# Substitutions in a minibinder against a Streptomyces I36 protein

The target was a Streptomyces protein of peptidase inhibitor family I36, or possibly one domain of it.

Target sequence: MTRTPIRRRVAAVATTALLALGTGALSASPASAAPAGCPSGAACIYGGPDGSGGVTNQYWSRGVHKLYNQVGVHTVFNNQTDDWKFQLCRGSNGEDCDWTFYEGAWTDLDLTPFNSVIVSP

Starting 69-residue minibinder: QKYALRYLKFLNEVVPKNAPRERRKAIIAQLNARFGGGPKKPLDKEETLAIVKEIDPKLLEAAKKFFAQ

Structure prediction before any mutation:
């Protein structure tokens, strides 16, 4: 006489879990967290893509900042506050800057063509 | 490379510039979460519009305009 309510609960949970896990897995989109390591208030360039290689460049002050030896794909993340912008420029003195990261934006991109950045409110 | 640059342009055109700062940050965070901070493939119009609708349907008009250019 070993009828227990636990068997019914386990079976029901197993069946529901199988359906829920299947639908949950199908409905769960991959989510990408913002890259770690860039302090709040800074704009950052990482050593590699996907937030890899650590933060190699941090920018805190307004103005034009030259880039040196930024070859290949790097994560760029504008973690500044107060709606400050971070722009990538092809010229070495803040020229040709049609690539703007507004606050909170990040992406991986090939930095080889870029030779300066602009930090501005 | 061109996929990331087009994604950055998409962000800059879809996020409403005159909305409160916290709403703009939230929209950017949600888009980055879905596109991984830059798509590994070209932005697909139908897939992208479905994602935008899921995040905030008010952005659909701007997103459609982006793909119309």
């Amino acid at each position: 006489m070993t009828r227990t309510p636990i068997r019914r609960r386990v079976a029901a949970v197993a069946t529901t879990a199988l359906l829920a896990l299947g639908t949950g897995a199908l409905s769960a989109s991959p989510a990408s967290a913002a890259p770690a390591g860039c302090p709040s208030g800074a704009a950052c360039i990482y050593g590699g893509p996907d937030g890899s290689g650590g933060v190699t460049n941090q920018y805190w002050s307004r103005g034009v900042h030259k880039l040196y030896n930024q070859v290949g794909v790097h994560t760029v993340f504008n973690n500044q506050t107060d709606d400050w912008k971070f722009q990538l420029c092809r010229g070495s003195n803040g020229e040709d800057c049609d690539w703007t990261f507004y606050e909170g934006a990040w992406t991986d991109l090939d930095l080889t063509p870029f030779n300066s950045v602009i930090v501005s409110p | 490379q061109k996929y990331a640059l087009r994604y950055l342009k998409f962000l800059n055109e879809v996020v409403p510039k005159n909305a409160p700062r916290e709403r703009r940050k939230a929209i950017i965070a949600q888009l980055n979460a879905r596109f991984g901070g830059g798509p590994k493939k070209p932005l697909d119009k139908e897939e992208t519009l479905a994602i935008v609708k899921e995040i905030d349907p008010k952005l659909l008009e701007a997103a459609k305009k982006f793909f119309a250019q």

The site centered on target strands Asp98–Phe101 and Gly104–Asp110, the Tyr102–Glu103 turn between them, and loops carrying Ser32, Asp50, Asp82 and Asp83. Every structure and binding outcome here was computed, not measured. Each round modified the working design, the best so far, and was compared with it.

## Round 1: L8W/G37W

Binder Leu8, in helix 1, lay against target Trp99, Thr100 and Phe101, while loop residue Gly37 hydrogen-bonded through its backbone to target Thr107. As far as predicted binding goes, the pair was severely detrimental. No reliable binding arrangement emerged, perhaps because either tryptophan crowded a close fit.

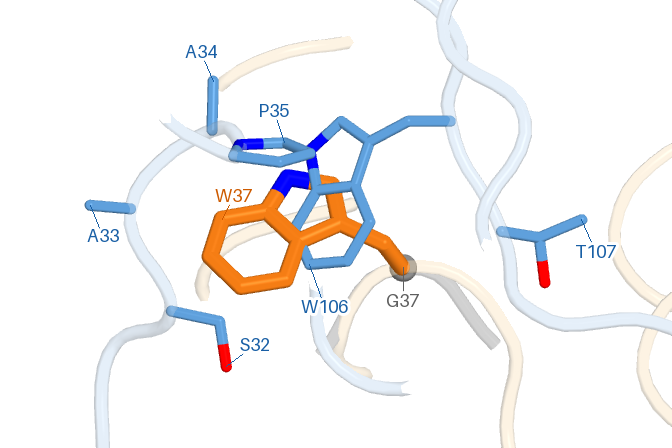
G37W overlaid on the earlier pose near target Trp106 and Thr107, with the old side chain gray, the new one orange and target residues blue. Dashes in these pictures mark polar contacts in a single prediction; some don't hold up in repeat predictions, and the text doesn't count them.

## Round 2: Y7S/L8E/G38L

Beside Leu8, binder Tyr7 grazed target Trp106 and Thr107, and loop residue Gly38 brushed Thr107. These substitutions were expected to weaken binding greatly. The binder could not be placed with confidence. Burying glutamate against aromatic rings is costly, although the other changes may have contributed.

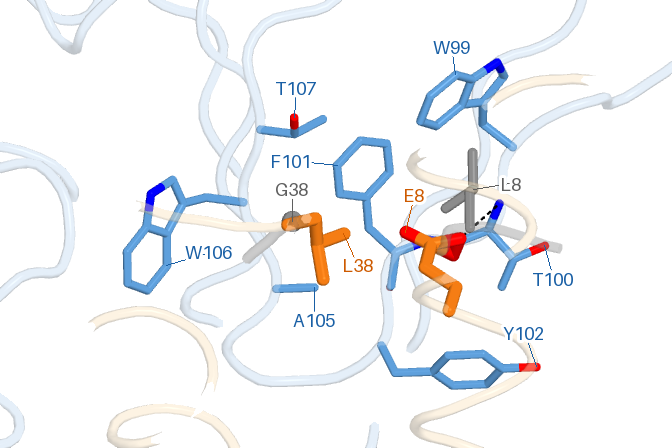
L8E and G38L near target Trp99, Phe101 and Thr107.

## Round 3: L8F/A33L

Leu8 was replaced again, together with helix 2 residue Ala33, which touched target Ala31 and shared a backbone hydrogen bond with Ser32. The variant was predicted to bind far less tightly. Its placement was uncertain, suggesting that hydrophobicity alone might not suffice at position 8.

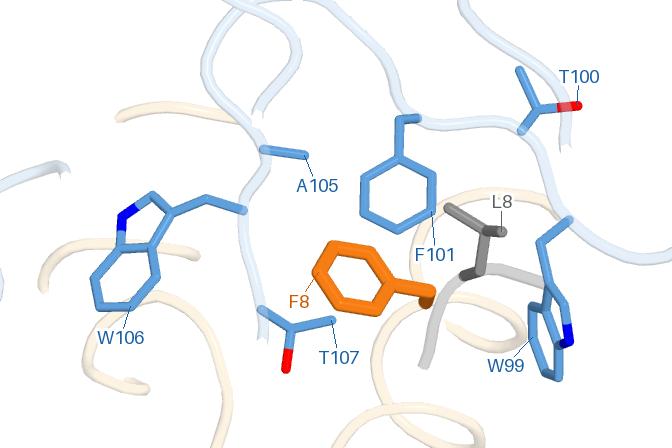
L8F near target Trp99, Thr100 and Phe101.

## Round 4: K40Q/K65E

Binder loop residue Lys40 formed salt bridges with target Asp50 and Asp108; Lys65, in helix 4, had no lasting contact. With both substitutions introduced, modelled binding stayed about the same, and neither was kept. Neither new residue engaged the target, so the Lys40 bridges appeared dispensable, as solvent-exposed ion pairs often are.

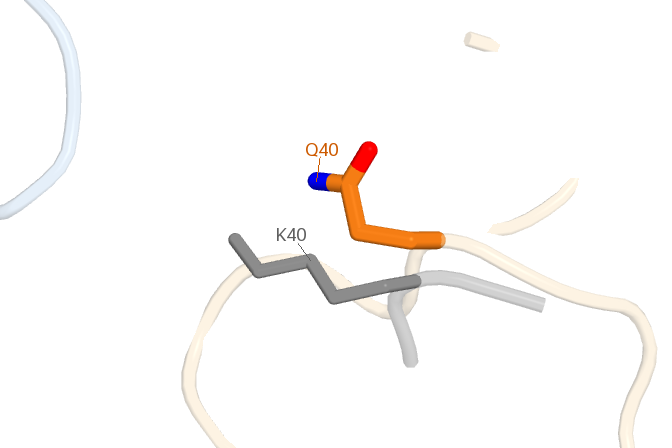
K40Q, with the old binder overlaid on the new pose and no target residue close enough to draw.

## Round 5: R21K/G38A

Binder Arg21, in helix 2, touched target Asp82 and Asp83 and paired with Glu103; Gly38 skimmed Thr107. For predicted binding, the changes were neutral and were not retained. In a shifted pose, Lys21 paired with target Asp82, while Ala38 touched Trp106 and made a backbone hydrogen bond to Ser32. Either cation plausibly suited this acidic patch.

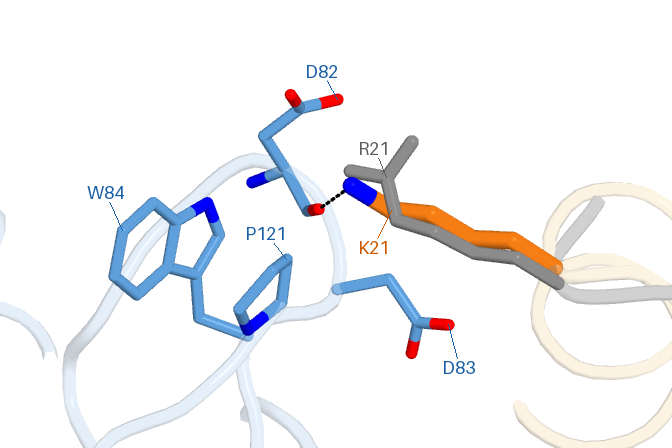
R21K near target Asp82 and Asp83, with the old binder overlaid on the new pose.

## Round 6: L11W/K25N/R34M

Binder Lys25, in helix 2, formed a salt bridge with target Glu103. Leu11 and Arg34 made only glancing contact with target Ala105 and Pro30, respectively. The combination was expected to weaken binding sharply. No dependable complex formed; the lost charge and the bulky tryptophan were both possible causes.

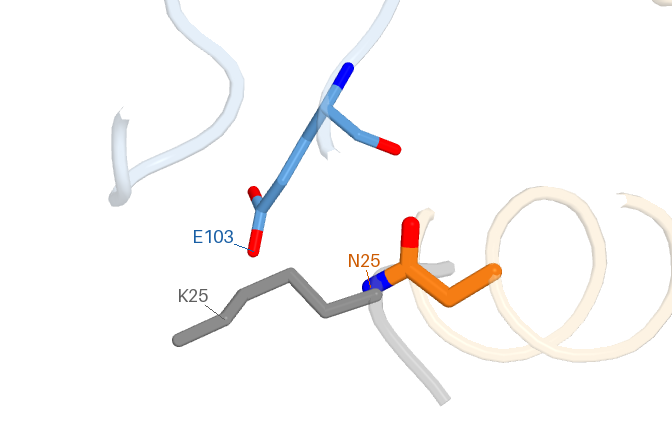
K25N near target Glu103.

## Round 7: Q1N/L8F

The binder's terminal Gln1 rested against target Asp110, and Leu8 against the Trp99–Phe101 stretch. This variant was predicted to bind much less tightly. It too lacked a credible pose. Every Leu8 replacement had now fared badly, hinting that leucine's size and shape mattered, though none was tested alone.

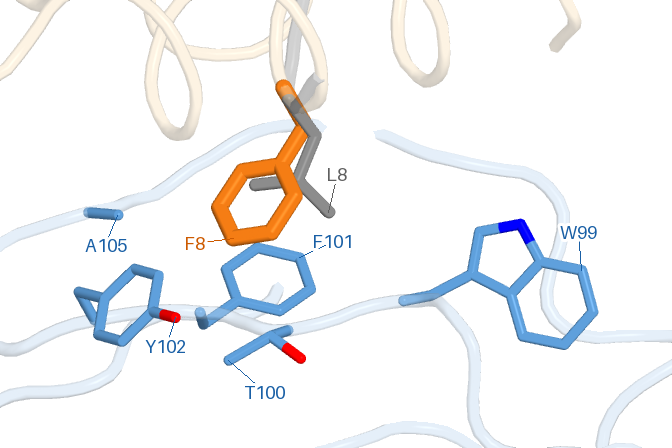
L8F overlaid on the earlier pose near target Trp99 and Phe101.

## Round 8: N32L/G37L

Binder Asn32, in helix 2, hydrogen-bonded to the backbone of target Gly104 and touched Trp106; Gly37 bonded to Thr107. With these substitutions, computed binding weakened drastically. No trustworthy placement was found. Leucine's side chain cannot replace an amide's hydrogen bond, and it might also have strained the glycine-rich loop.

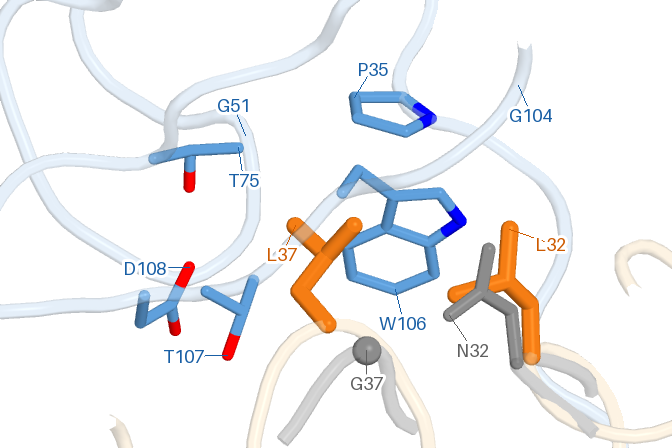
G37L and N32L overlaid on the earlier pose near target Gly104, Trp106 and Thr107.

## Round 9: N32Y/G36V/G37S

Asn32 and Gly37 changed again, along with binder Gly36, which lightly touched target Ser32 and Trp106. In terms of predicted binding, the set was highly detrimental. The pose was unresolved. Even small serine had now featured in a poor Gly37 variant, so the loop may have needed glycine's flexibility, but Tyr32 or Val36 could also have been responsible.

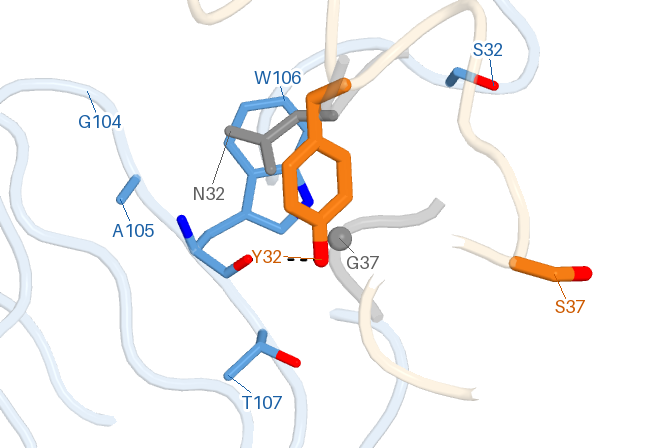
N32Y and G37S near target Gly104, Trp106 and Thr107.

## Round 10: P16A/N32Q

Binder Pro16, in helix 1, had no persistent target contact, while Asn32 bonded to the target's Gly104 backbone. The pair was expected to improve binding, and it was carried into the working design.

Ala16 now touched target Tyr102, and Gln32 lay against Trp106 and hydrogen-bonded to its backbone, although binder Arg21 lost its bridge to Glu103. Unlike leucine or tyrosine, glutamine kept an amide for the strand's backbone, with more reach than asparagine. Removing proline may also have steadied the helix; the two effects were not separated.

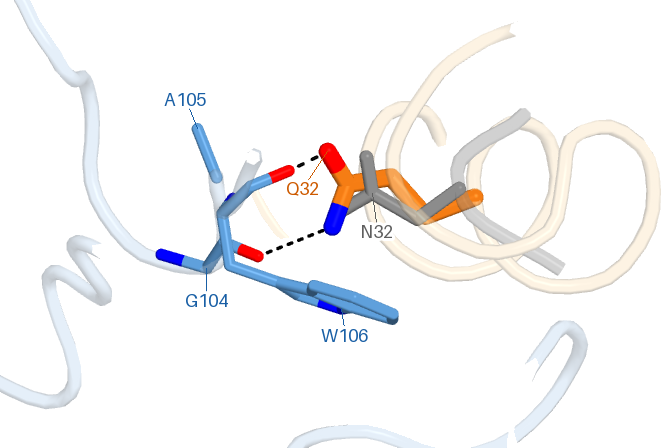
N32Q near target Gly104, Ala105 and Trp106.

## Round 11: R21Q/R24Y

In helix 2, binder Arg21 touched target Asp83, while Arg24 paired with Asp83 and leaned on Tyr102. The variant was predicted to bind far less tightly than the working design. Gln21 and Tyr24 preserved the close contacts, but not the salt bridge. Binder Lys25 picked up Asp83, apparently too little compensation for removing two cations beside an acidic loop.

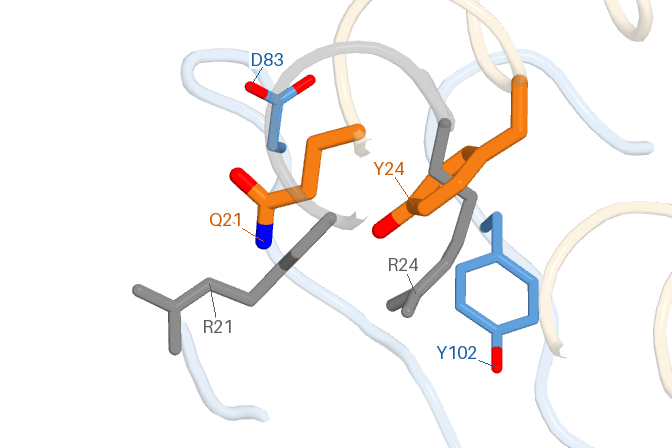
R24Y and R21Q near target Asp83 and Tyr102, with the old binder overlaid on the new pose.

## Round 12: A4S/L11F/P39S

In helix 1, binder Ala4 touched target Leu109 and Leu11 grazed Ala105; loop residue Pro39 had no steady partner. With these changes, modelled binding weakened substantially. Phe11 reached target Tyr102, neither serine held a contact, and the pose shifted, separating binder Gln1 from target Asp110. The larger ring may have displaced the helix, but the cause was not isolated.

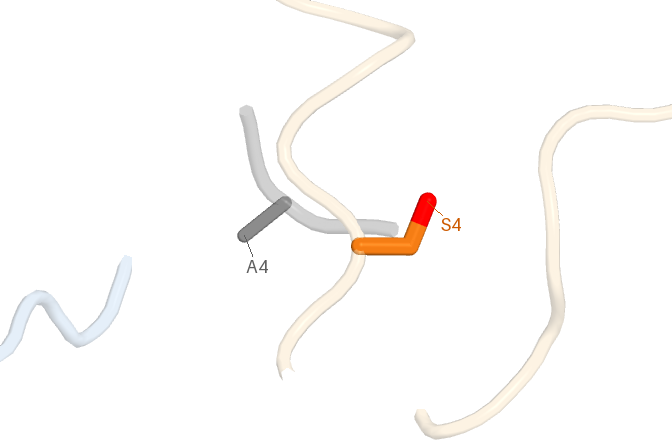
A4S, with the old binder overlaid on the new pose and no target residue close enough to draw.

## Round 13: Y7K/A16V/G36F

Binder Ala16 sat against target Tyr102, while Tyr7 and Gly36 both skimmed Trp106. For predicted binding, the substitutions were detrimental. Val16 still touched Tyr102, but Lys7 and Phe36 found no stable partners. The pose moved, breaking the binder's links from Arg24 to target Asp83, Gly37 to Thr107 and Lys40 to Asp50, which probably contributed to the decline.

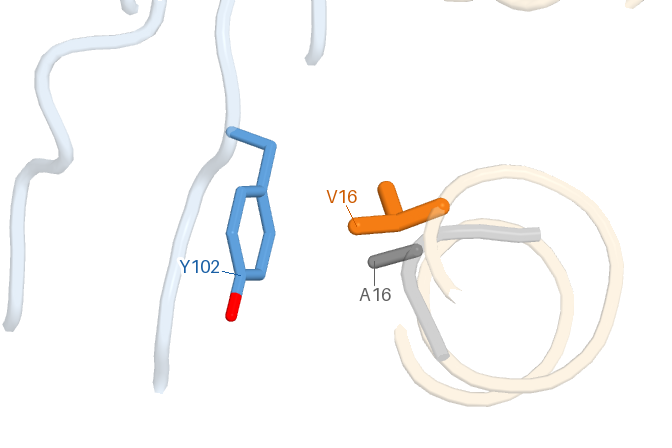
A16V near target Tyr102.

## Round 14: L5W/A16I/A33L

Binder Leu5, in helix 1, lay against target Trp99 and Leu109; Ala16 met Tyr102, and Ala33 brushed Ser32. This set was expected to weaken binding considerably. Trp5 retained only Trp99, Ile16 kept Tyr102, and Leu33 touched target Ser32 and Ala33. Binder Asn12 lost its hydrogen bond to the target's Thr100 backbone, suggesting that added bulk had nudged helix 1 out of place.

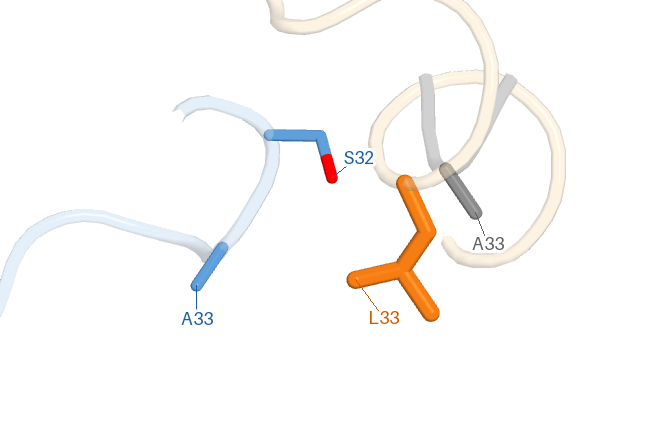
Binder A33L near target Ser32 and Ala33.

## Round 15: A4S/A50K/L59A

Binder Ala4 touched target Leu109, whereas Ala50 in helix 3 and Leu59 in helix 4 made no sustained contact. The variant was predicted to bind more tightly and became the working design.

Ser4 hydrogen-bonded to target Thr107 and touched Asp108, while binder Leu8 gained Leu109 and Lys9 gained Trp99. Lys50 and Ala59 stayed off the interface. A small hydroxyl plausibly suited this polar spot, but Ser4 had made no such bond in round 12, so its value seemed to depend on context, and the distant substitutions may have helped.

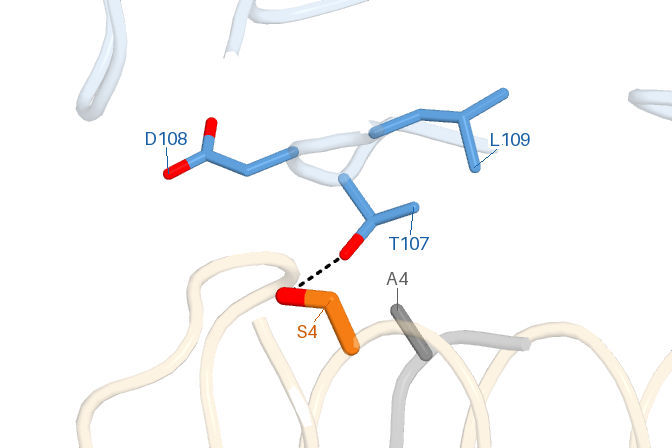
A4S near target Thr107, Asp108 and Leu109.

## Round 16: L5Q/A16L/R24Y

Binder Leu5 touched target Trp99 and Ala16 touched Tyr102. Arg24 met Tyr102 and paired with Asp83, close to the like-charged target Lys85. With all three replaced, computed binding weakened greatly. In a different pose, Gln5 bonded to the target's Asp108 backbone, Leu16 touched Thr100 and Tyr102, and Tyr24 kept only Tyr102. As in round 11, losing Arg24's salt bridge probably hurt, and crowding at position 16 may have added to the cost.

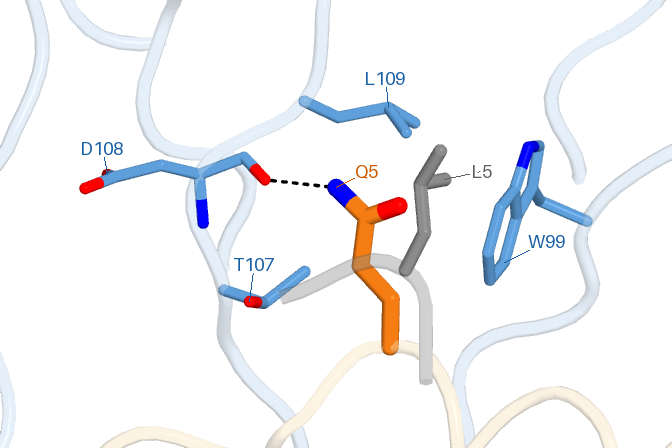
L5Q near target Trp99 and Asp108.

## Round 17: Q1N/Y7H/R21E

Binder Gln1 now touched target Val73 and Tyr7 touched Thr107. Arg21 lay by Asp82 and Asp83, again paired with Glu103. As far as predicted binding goes, the trio was strongly detrimental. No convincing pose remained. Repulsion between Glu21 and those carboxylates was a likely cause, though Q1N had also appeared in an earlier poor variant.

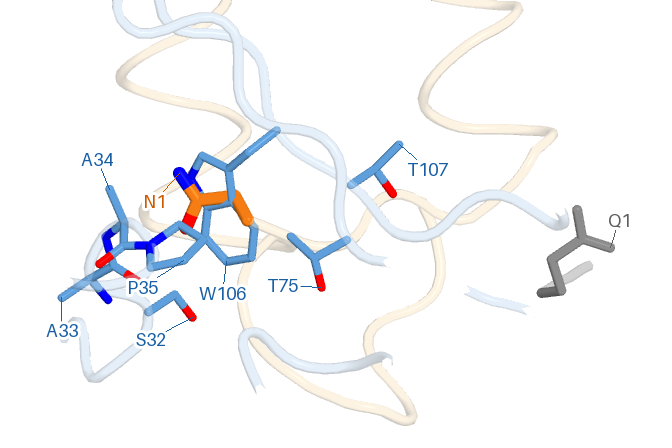
Q1N overlaid on the earlier pose, with target Ser32, Trp106 and Thr107 drawn.

## What this target wants from a binder

The best design came from round 15 and carried A4S/P16A/N32Q/A50K/L59A. It was predicted to bind far better than the starting design, with a confidently modelled interface.

Final sequence: QKYSLRYLKFLNEVVAKNAPRERRKAIIAQLQARFGGGPKKPLDKEETLKIVKEIDPKALEAAKKFFAQ

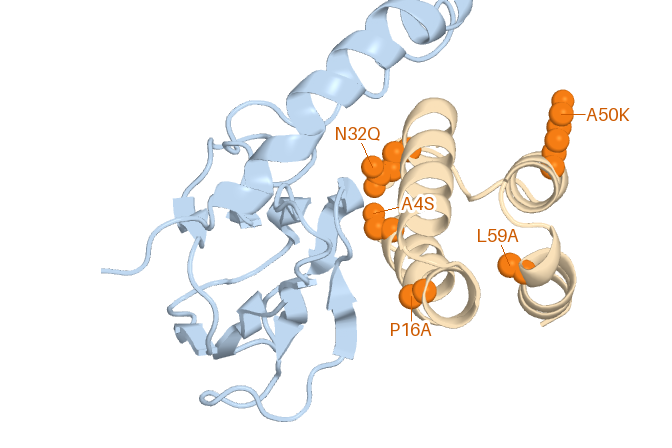
The final complex, with the target pale blue, the binder pale orange and side chains that differ from the start as orange spheres.

Because substitutions always came in groups, each preference remained an inference. The predictions favored leucines at binder positions 5 and 8 against target Trp99, with Leu8 also meeting Phe101 and Leu109. They favored hydrogen bonds along the target's strands: Ser4 and the Gly37 backbone to Thr107, Asn12 to the Thr100 backbone, and Gln32 to the Gly104 and Trp106 backbone. Small alanine suited position 16, beside target Tyr102. Positive side chains at 21, 24 and 25 complemented target Asp82, Asp83 and Glu103, whereas binder Lys40 appeared expendable.

The predictions argued against aromatic or acidic residues at binder position 8, aromatic bulk at 11, larger side chains at 16 or 33, replacing Gly36 or Gly37, losing the amide at 32, and removing or reversing the positive charges facing the target's acidic patch.